A tyrosine on a helix, flanked by small hydrophobic patches and charged side chains, marks this site on the bacterial CRISPR-associated endoribonuclease Cas2.

Target: MDLLVAYDVETVTPEGQRRLRRVARICEAYGHRVQESVFVVVCRETDKVRFVAALQEVIDPTQDSVRIYRLPAYALNDVEHLGKSRPVDPRGALVI

Starting nanobody: QLQLVESGGGLVQAGGSMRLSCAASGTFDILTMGWHRQAPGKQRELVAKIANGRAMYDDSVKGRFTISRDNTKNTVYLQMNSLKVEDTAVYYCAAILRSDHLDYYWGQGTQVTVSS

The predicted pose of the binder on its target:
């Protein structure tokens, strides 16, 4: 299945910045970044369950939001791109 | 524990081709496999990754590099064509287990040197 994942994590505090890094790391593991806070995830149903559970453990539901849109199969091949956009540097998350 | 065994690499002339291989040890259910590279004095960067049959590439290698995966062997390949001096780096295999999110596994790295 194809998912579009968009998140908005509160980053005012160091704790919020840590949550942002963790959310981004989970999204990078399951998918591909298309905008600063937007990912495409291509997965099986069981992978989606694990993905959602991982995000739920990291976010603060009083300050953060994550939206997950299930896309029809053709949607990722029918994308109109406007402007010159380079995704946020894929190295910009974490280096171990 | 998952171990990644890389093969390939070495010296090649600019415009040449090279194929890297990386095999995951044992029978693990792997979500994502890919290749990263690190040039001297630079941070490690993604080159290509493949998850659930979908390949993704850094813009600098699109059209020149092809990633593929043999799921029956848990092996990933990187075919590198039209190599440039700028592709010179240590190339690292990476894998993420389907059952363990956030657990990255890395190979030892293999040197790719592109001479002009």
């Amino acid at each position: 299945m194809d998912l579009l994942v968009a998140y908005d994590v509160e980053t005012v505090t160091p704790e919020g910045q840590r949550r942002l890094r963790r959310v981004a790391r989970i999204c990078e593991a399951y998918g591909h970044r298309v905008q600063e806070s937007v990912f495409v995830v291509v997965c099986r149903e069981t992978d989606k369950v694990r993905f959602v559970a991982a995000l739920q453990e990291v976010i603060d539901p009083t300050q953060d939001s994550v939206r997950i849109y299930r896309l029809p199969a053709y949607a990722l091949n029918d994308v109109e791109h406007l402007g010159k956009s380079r995704p946020v540097d894929p190295r910009g998350a974490l280096v171990i | 524990q998952l171990q990644l065994v890389e093969s390939g690499g070495g010296l090649v002339q600019a415009g040449g081709s090279m194929r890297l291989s990386c095999a995951a040890s044992g029978t693990f259910d792997i979500l994502t496999m890919g290749w990263h590279r690190q040039a001297p004095g630079k941070q490690r960067e993604l080159v290509a990754k493949i998850a659930n049959g979908r390949a993704m590439y850094d813009d600098s290698v699109k059209g020149r590099f092809t990633i593929s995966r043999d799921n029956t062997k848990n092996t990933v390949y990187l075919q590198m064509n039209s190599l440039k001096v700028e592709d010179t780096a240590v190339y690292y295999c990476a894998a993420i287990l389907r059952s363990d999110h956030l657990d990255y596994y890395w190979g030892q790295g293999t040197q790719v040197t592109v001479s002009s």

Every structure and binding verdict here comes from computation, not experiment. Numbering runs sequentially along each chain, without an antibody scheme. Each design modifies the template, the best design so far. Replaced residues belong to the binder, and the residues they contact belong to the target.

## Design 1

Problem: Leu31 in CDR1 packs against Tyr30, and Asn52 in CDR2 against Val42. With aspartate in place of each, is predicted binding tighter or looser?

Solution: Looser than the template's, with no reliable pose. Charges beside hydrophobic surfaces may be costly, though neither replacement is isolated.

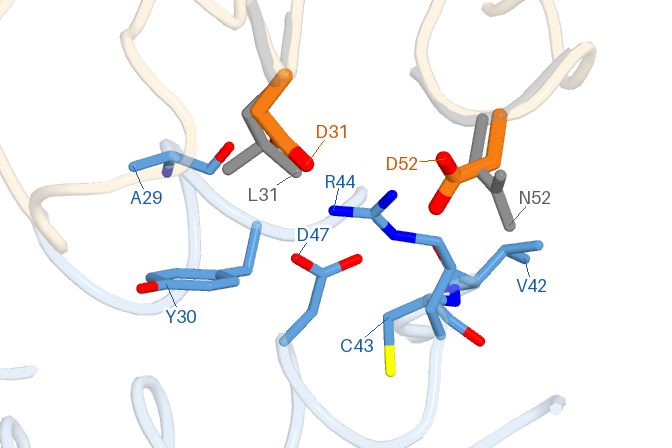
Aspartates (orange) in place of Leu31 and Asn52 (gray), overlaid on the template's pose near target Tyr30 and Val42 (blue). Here and below, any dashes link polar atoms that lie close in one sampled model; some don't hold up in repeat predictions, and the text doesn't count them.

## Design 2

Problem: Lys49 in CDR2 forms a salt bridge with Glu28 and hydrogen bonds to the Glu28 and Gly31 backbones. Where does histidine in its place rank?

Solution: Behind the template in predicted binding, without a dependable pose. Histidine, shorter and mostly neutral, probably cannot sustain those bonds.

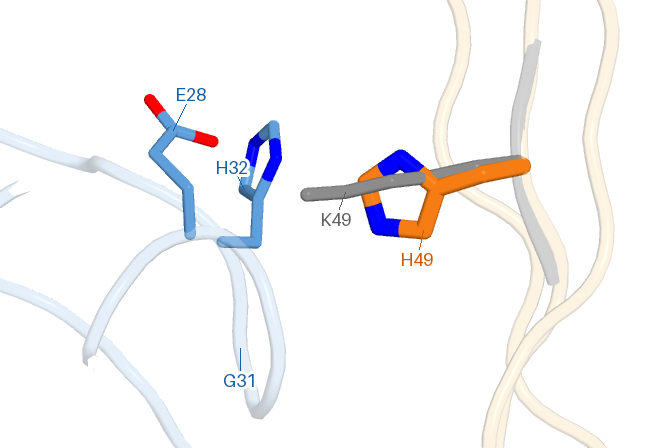
Histidine in place of Lys49, overlaid near target Glu28 and Gly31.

## Design 3

Problem: Asn52 touches Val42, while Arg98 in CDR3 pairs with Asp47 and lies against like-charged Arg44. What is expected from aspartate in place of Asn52 and proline in place of Arg98?

Solution: Likely impaired binding, with placement uncertain. Proline cannot form the salt bridge, but either replacement could be responsible.

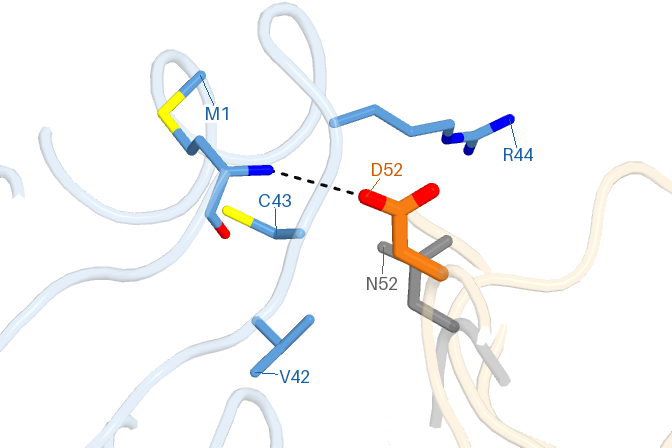
Aspartate in place of Asn52, near target Val42 and Arg44.

## Design 4

Problem: Does histidine in place of Leu31, which rests on Tyr30, make the binder less effective?

Solution: Yes, by prediction, and no convincing complex emerges. The target's ring seems to prefer a nonpolar neighbor here.

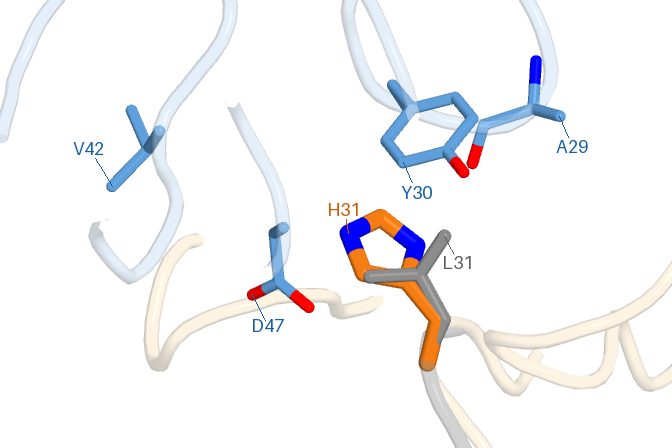
Histidine in place of Leu31, overlaid near target Ala29 and Tyr30.

## Design 5

Problem: Does histidine in place of Asn52, which contacts Val42, tighten or loosen predicted binding?

Solution: It loosens it, leaving the pose unresolved. A rigid ring may fit poorly here.

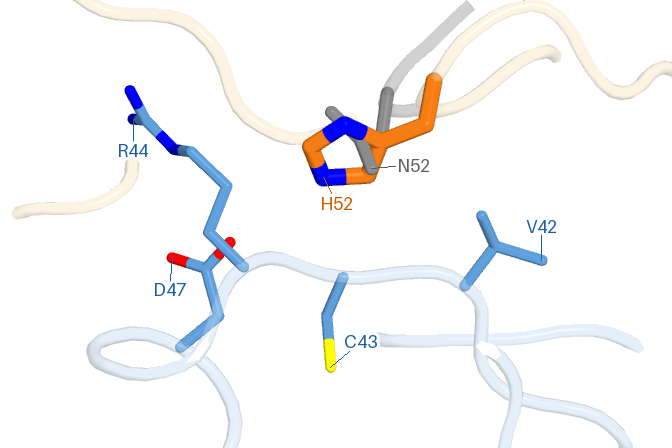
Histidine in place of Asn52, near target Val42 and Asp47.

## Design 6

Problem: Leu31 meets Tyr30, and Ile96 in CDR3 meets Ala29. Where does the binder stand with glycine in place of Leu31 and threonine in place of Ile96?

Solution: Behind the template in computed binding, with no trustworthy pose. Both replacements remove hydrophobic surface, so either may contribute.

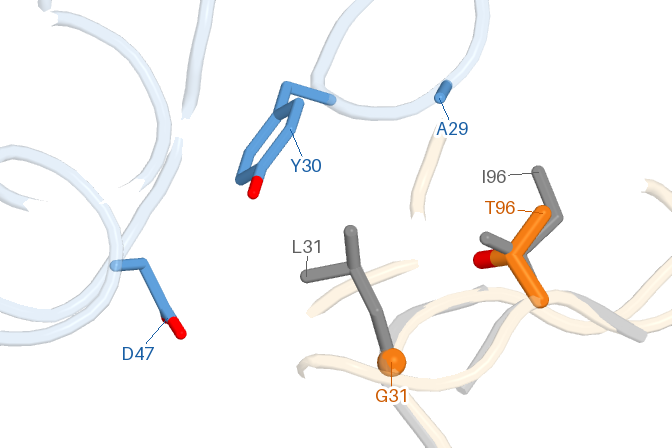
Glycine in place of Leu31 and threonine in place of Ile96, overlaid near target Ala29 and Tyr30.

## Design 7

Problem: Lys49 bonds to Glu28 and Gly31, while Ser99 in CDR3 grazes Arg50. What should follow from asparagine in place of Lys49 and threonine in place of Ser99?

Solution: Binding is expected to suffer, and placement is unclear. Losing lysine's charge and reach is a plausible cause, though threonine may contribute.

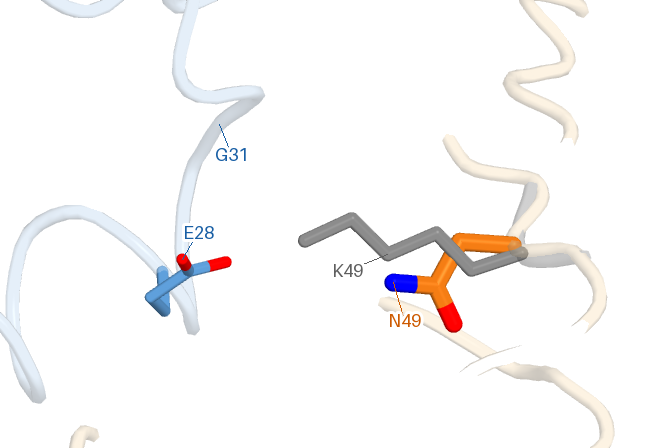
Asparagine in place of Lys49, overlaid near target Glu28 and Gly31.

## Design 8

Problem: Leu102 in CDR3 leans on Ile26. Is the binder less effective with glycine in its place?

Solution: Yes, as modelled, and no clear pose results. Without a side chain, glycine presumably leaves that hydrophobic patch uncovered.

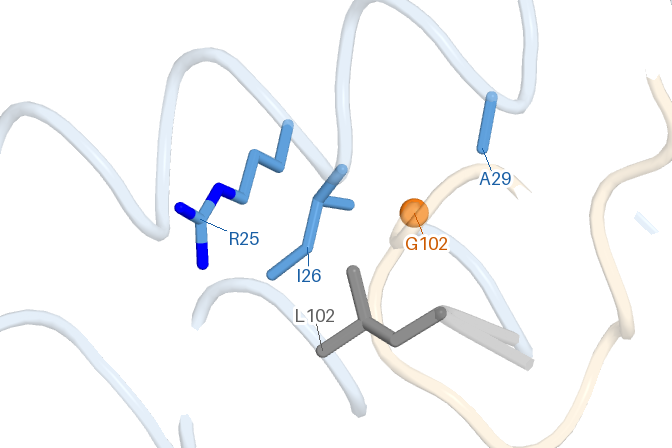
Glycine in place of Leu102, near target Arg25 and Ile26.

## Design 9

Problem: Met56 in CDR2 touches His32, while His101 in CDR3 touches Tyr30 and Ala54. With phenylalanine in place of Met56 and proline in place of His101, is predicted binding tighter or looser?

Solution: Far tighter, and this becomes the template. The pose shifts: Phe56 spans His32 and Val42, Pro101 retains Tyr30, and binder Leu102 gains Arg22. Phenylalanine may fill space better and proline may stiffen CDR3, but their effects cannot be separated.

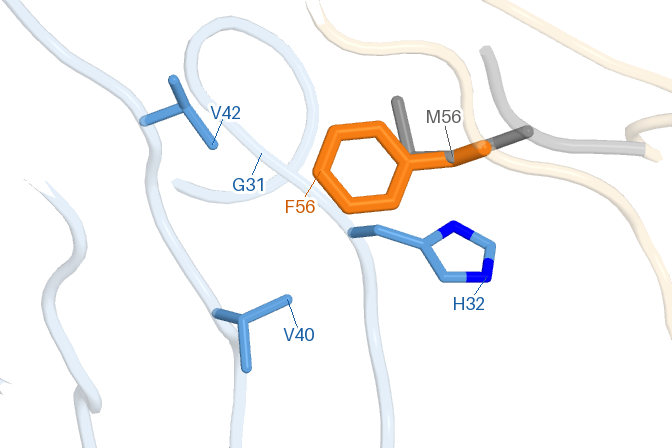
Phenylalanine in place of Met56, near target His32 and Val42.

## Design 10

Problem: Lys49 now touches His32 besides Glu28 and Gly31, while Ser99 lacks a consistent partner. Where does the binder rank with isoleucine in place of Lys49 and glycine in place of Ser99?

Solution: Far behind the template in predicted binding, without a credible pose. Isoleucine cannot supply lysine's polar bonds, and glycine may slacken CDR3.

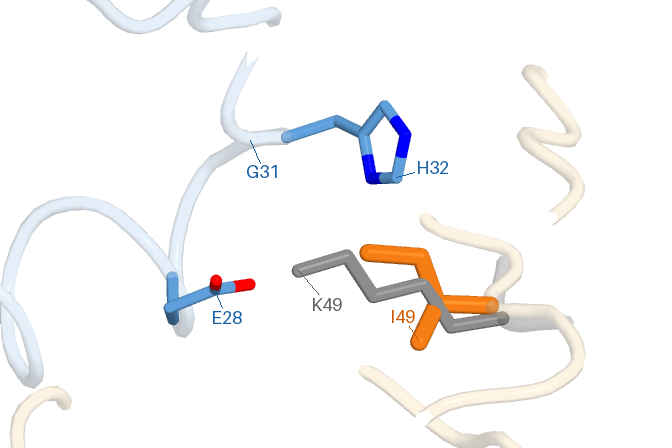
Isoleucine in place of Lys49, overlaid near target Glu28, Gly31 and His32.

## Design 11

Problem: Lys49 has those same partners, and Leu102 lies along Arg22, Arg25 and Ile26. What is expected from threonine in place of Lys49 and valine in place of Leu102?

Solution: Greatly impaired binding is predicted, with the pose undetermined. Either shorter side chain may fail to reach its partners.

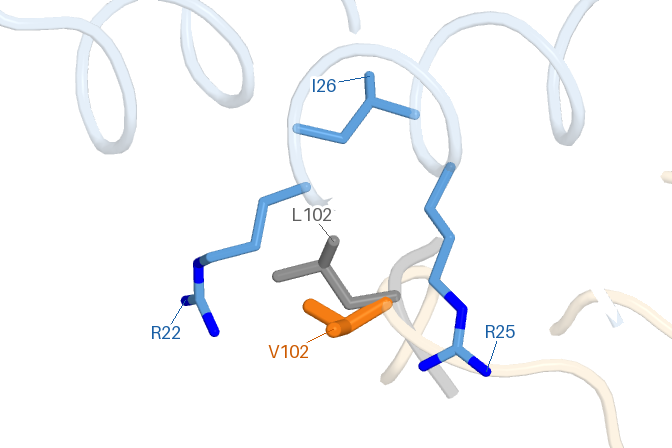
Valine in place of Leu102, overlaid near target Arg22, Arg25 and Ile26.

## Design 12

Problem: Asn52 now hydrogen-bonds to Asp47 and the Val42 backbone, while Tyr104 in CDR3 touches target Ile96. Does arginine in place of each make the binder less effective?

Solution: No, it is predicted to be about equally effective, and the template stays. Arg52 pairs with Asp47 and contacts Val42 and Arg44, while Arg104 meets Arg25 and bonds to its backbone. Repulsion from those target arginines may offset the gains.

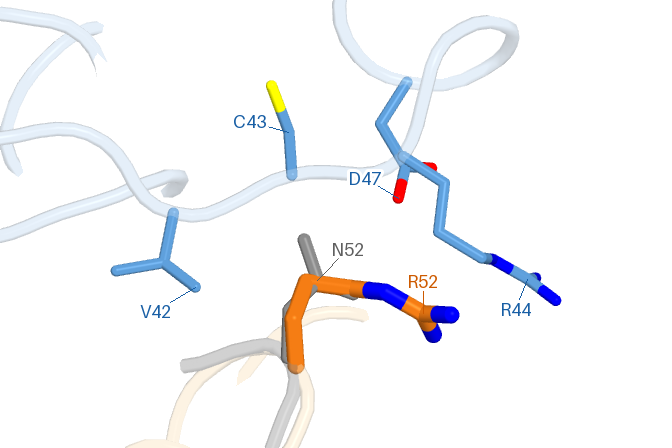
Arginine in place of Asn52, near target Val42, Arg44 and Asp47.

## Design 13

Problem: Ala51 in CDR2 only brushes Ala29, Tyr30, Gly31 and Val42, while binder Ile96 rests on Ala29. Does valine in place of each tighten or loosen predicted binding?

Solution: It tightens it, and both replacements enter the template. Val51 packs against Tyr30, Val96 keeps Ala29, and binder Tyr104 gains a hydrogen bond to the Ala29 backbone. Fuller packing at Tyr30 may help, though neither replacement is tested alone.

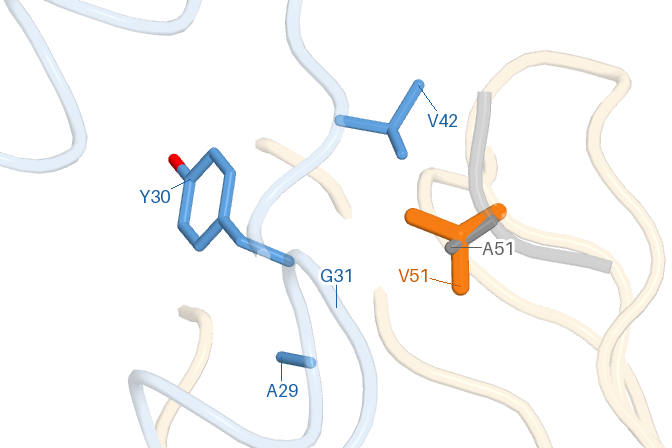
Valine in place of Ala51, near target Tyr30 and Val42.

## Design 14

Problem: Val51 sits against Tyr30. Where does asparagine in its place stand?

Solution: Behind the template in modelled binding. The pose moves, and Asn51 merely skims Ala29, Tyr30 and Val42, suggesting that nonpolar packing matters here.

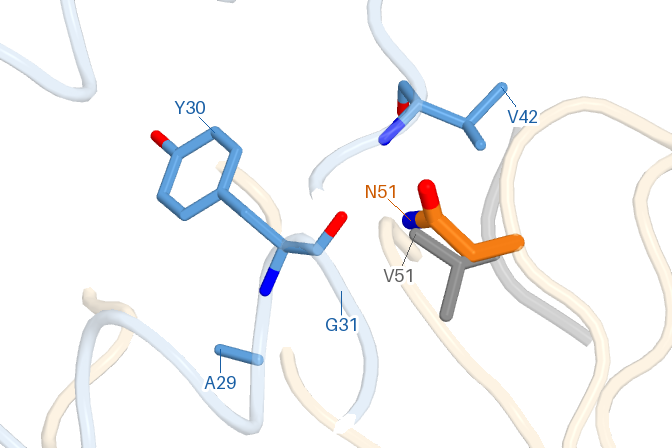
Asparagine in place of Val51, near target Tyr30 and Val42.

## Design 15

Problem: Gly53 in CDR2 makes no lasting contact, while Arg98 pairs with Asp47 near target Arg44 and Arg50. What is expected from isoleucine in place of Gly53 and aspartate in place of Arg98?

Solution: Likely impaired binding. In a shifted pose, Asp98 pairs with Arg50 but approaches like-charged Asp47, perhaps a poor exchange. Ile53 finds no steady partner, so contacts cannot explain any effect it has.

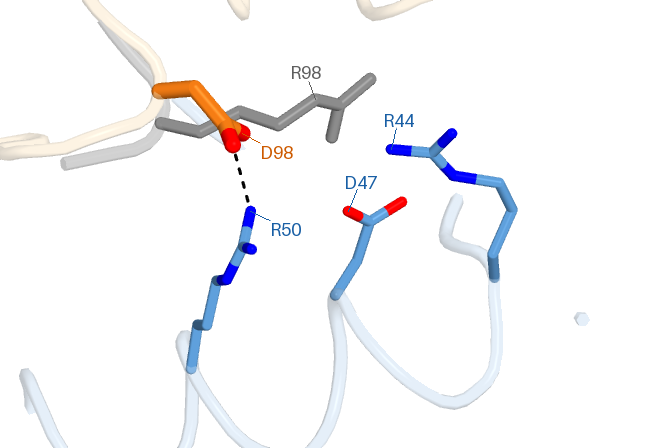
Aspartate in place of Arg98, near target Arg44, Asp47 and Arg50.

## Design 16

Problem: Tyr104 now lies against Arg25 and hydrogen-bonds to the Arg25 and Ala29 backbones. Does arginine in its place make the binder less effective?

Solution: No, it is predicted to be more effective and becomes the template. Arg104 packs against target Arg25 and Ile96, bonding to both backbones. As the pose shifts, binder framework residues Asp59 and Trp106 reach target Ser85 and Ile96 respectively, while binder Pro101 loses a contact with Ile26. The added contacts apparently outweigh repulsion from Arg25.

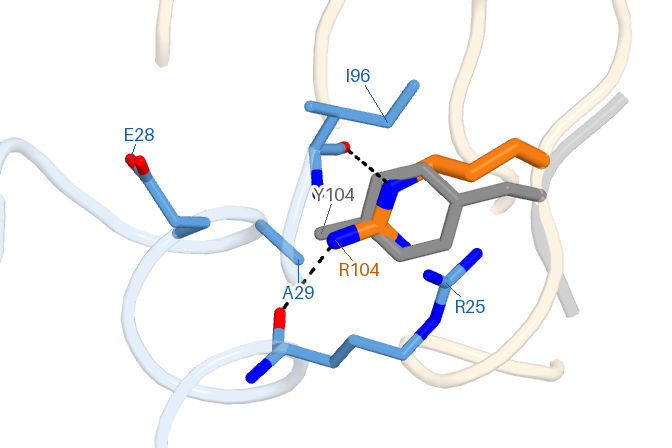
Arginine in place of Tyr104, near target Arg25 and Ile96.

## What the predictions favor

Design 16 is best overall, with far better predicted binding than the start. It carries the replacements Val51, Phe56, Val96, Pro101 and Arg104.

Final nanobody: QLQLVESGGGLVQAGGSMRLSCAASGTFDILTMGWHRQAPGKQRELVAKIVNGRAFYDDSVKGRFTISRDNTKNTVYLQMNSLKVEDTAVYYCAAVLRSDPLDRYWGQGTQVTVSS

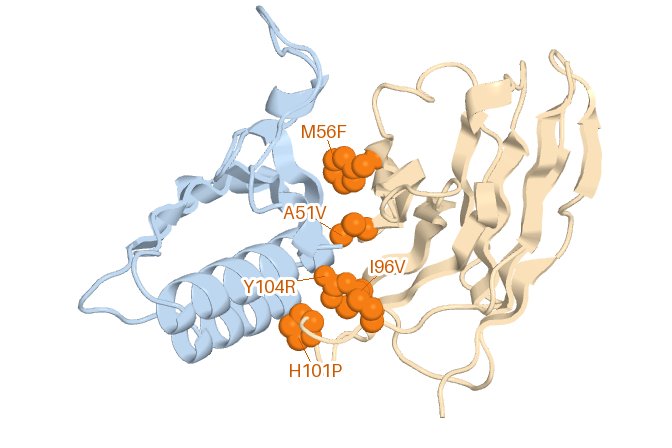
The final complex, with the target pale blue, the binder pale orange and the replaced side chains as orange spheres.

The predictions favor nonpolar side chains around target Ala29 and Tyr30, supplied by binder Leu31, Val51, Val96 and Pro101. Binder Phe56 covers His32 and Val42, and Leu102 covers Ile26. Support for Phe56, Val96 and Pro101 comes only from paired replacements.

Among polar binder residues, they favor Lys49 for Glu28 and the nearby backbone, Asn52 and Arg98 for Asp47, and a long hydrogen-bond donor, Arg104, for the target's Arg25 and Ile96 backbones. They discourage polar side chains at binder positions 31 and 51, histidine at 52, removing the side chain at 102, replacing Lys49 and, less certainly, giving up Arg98.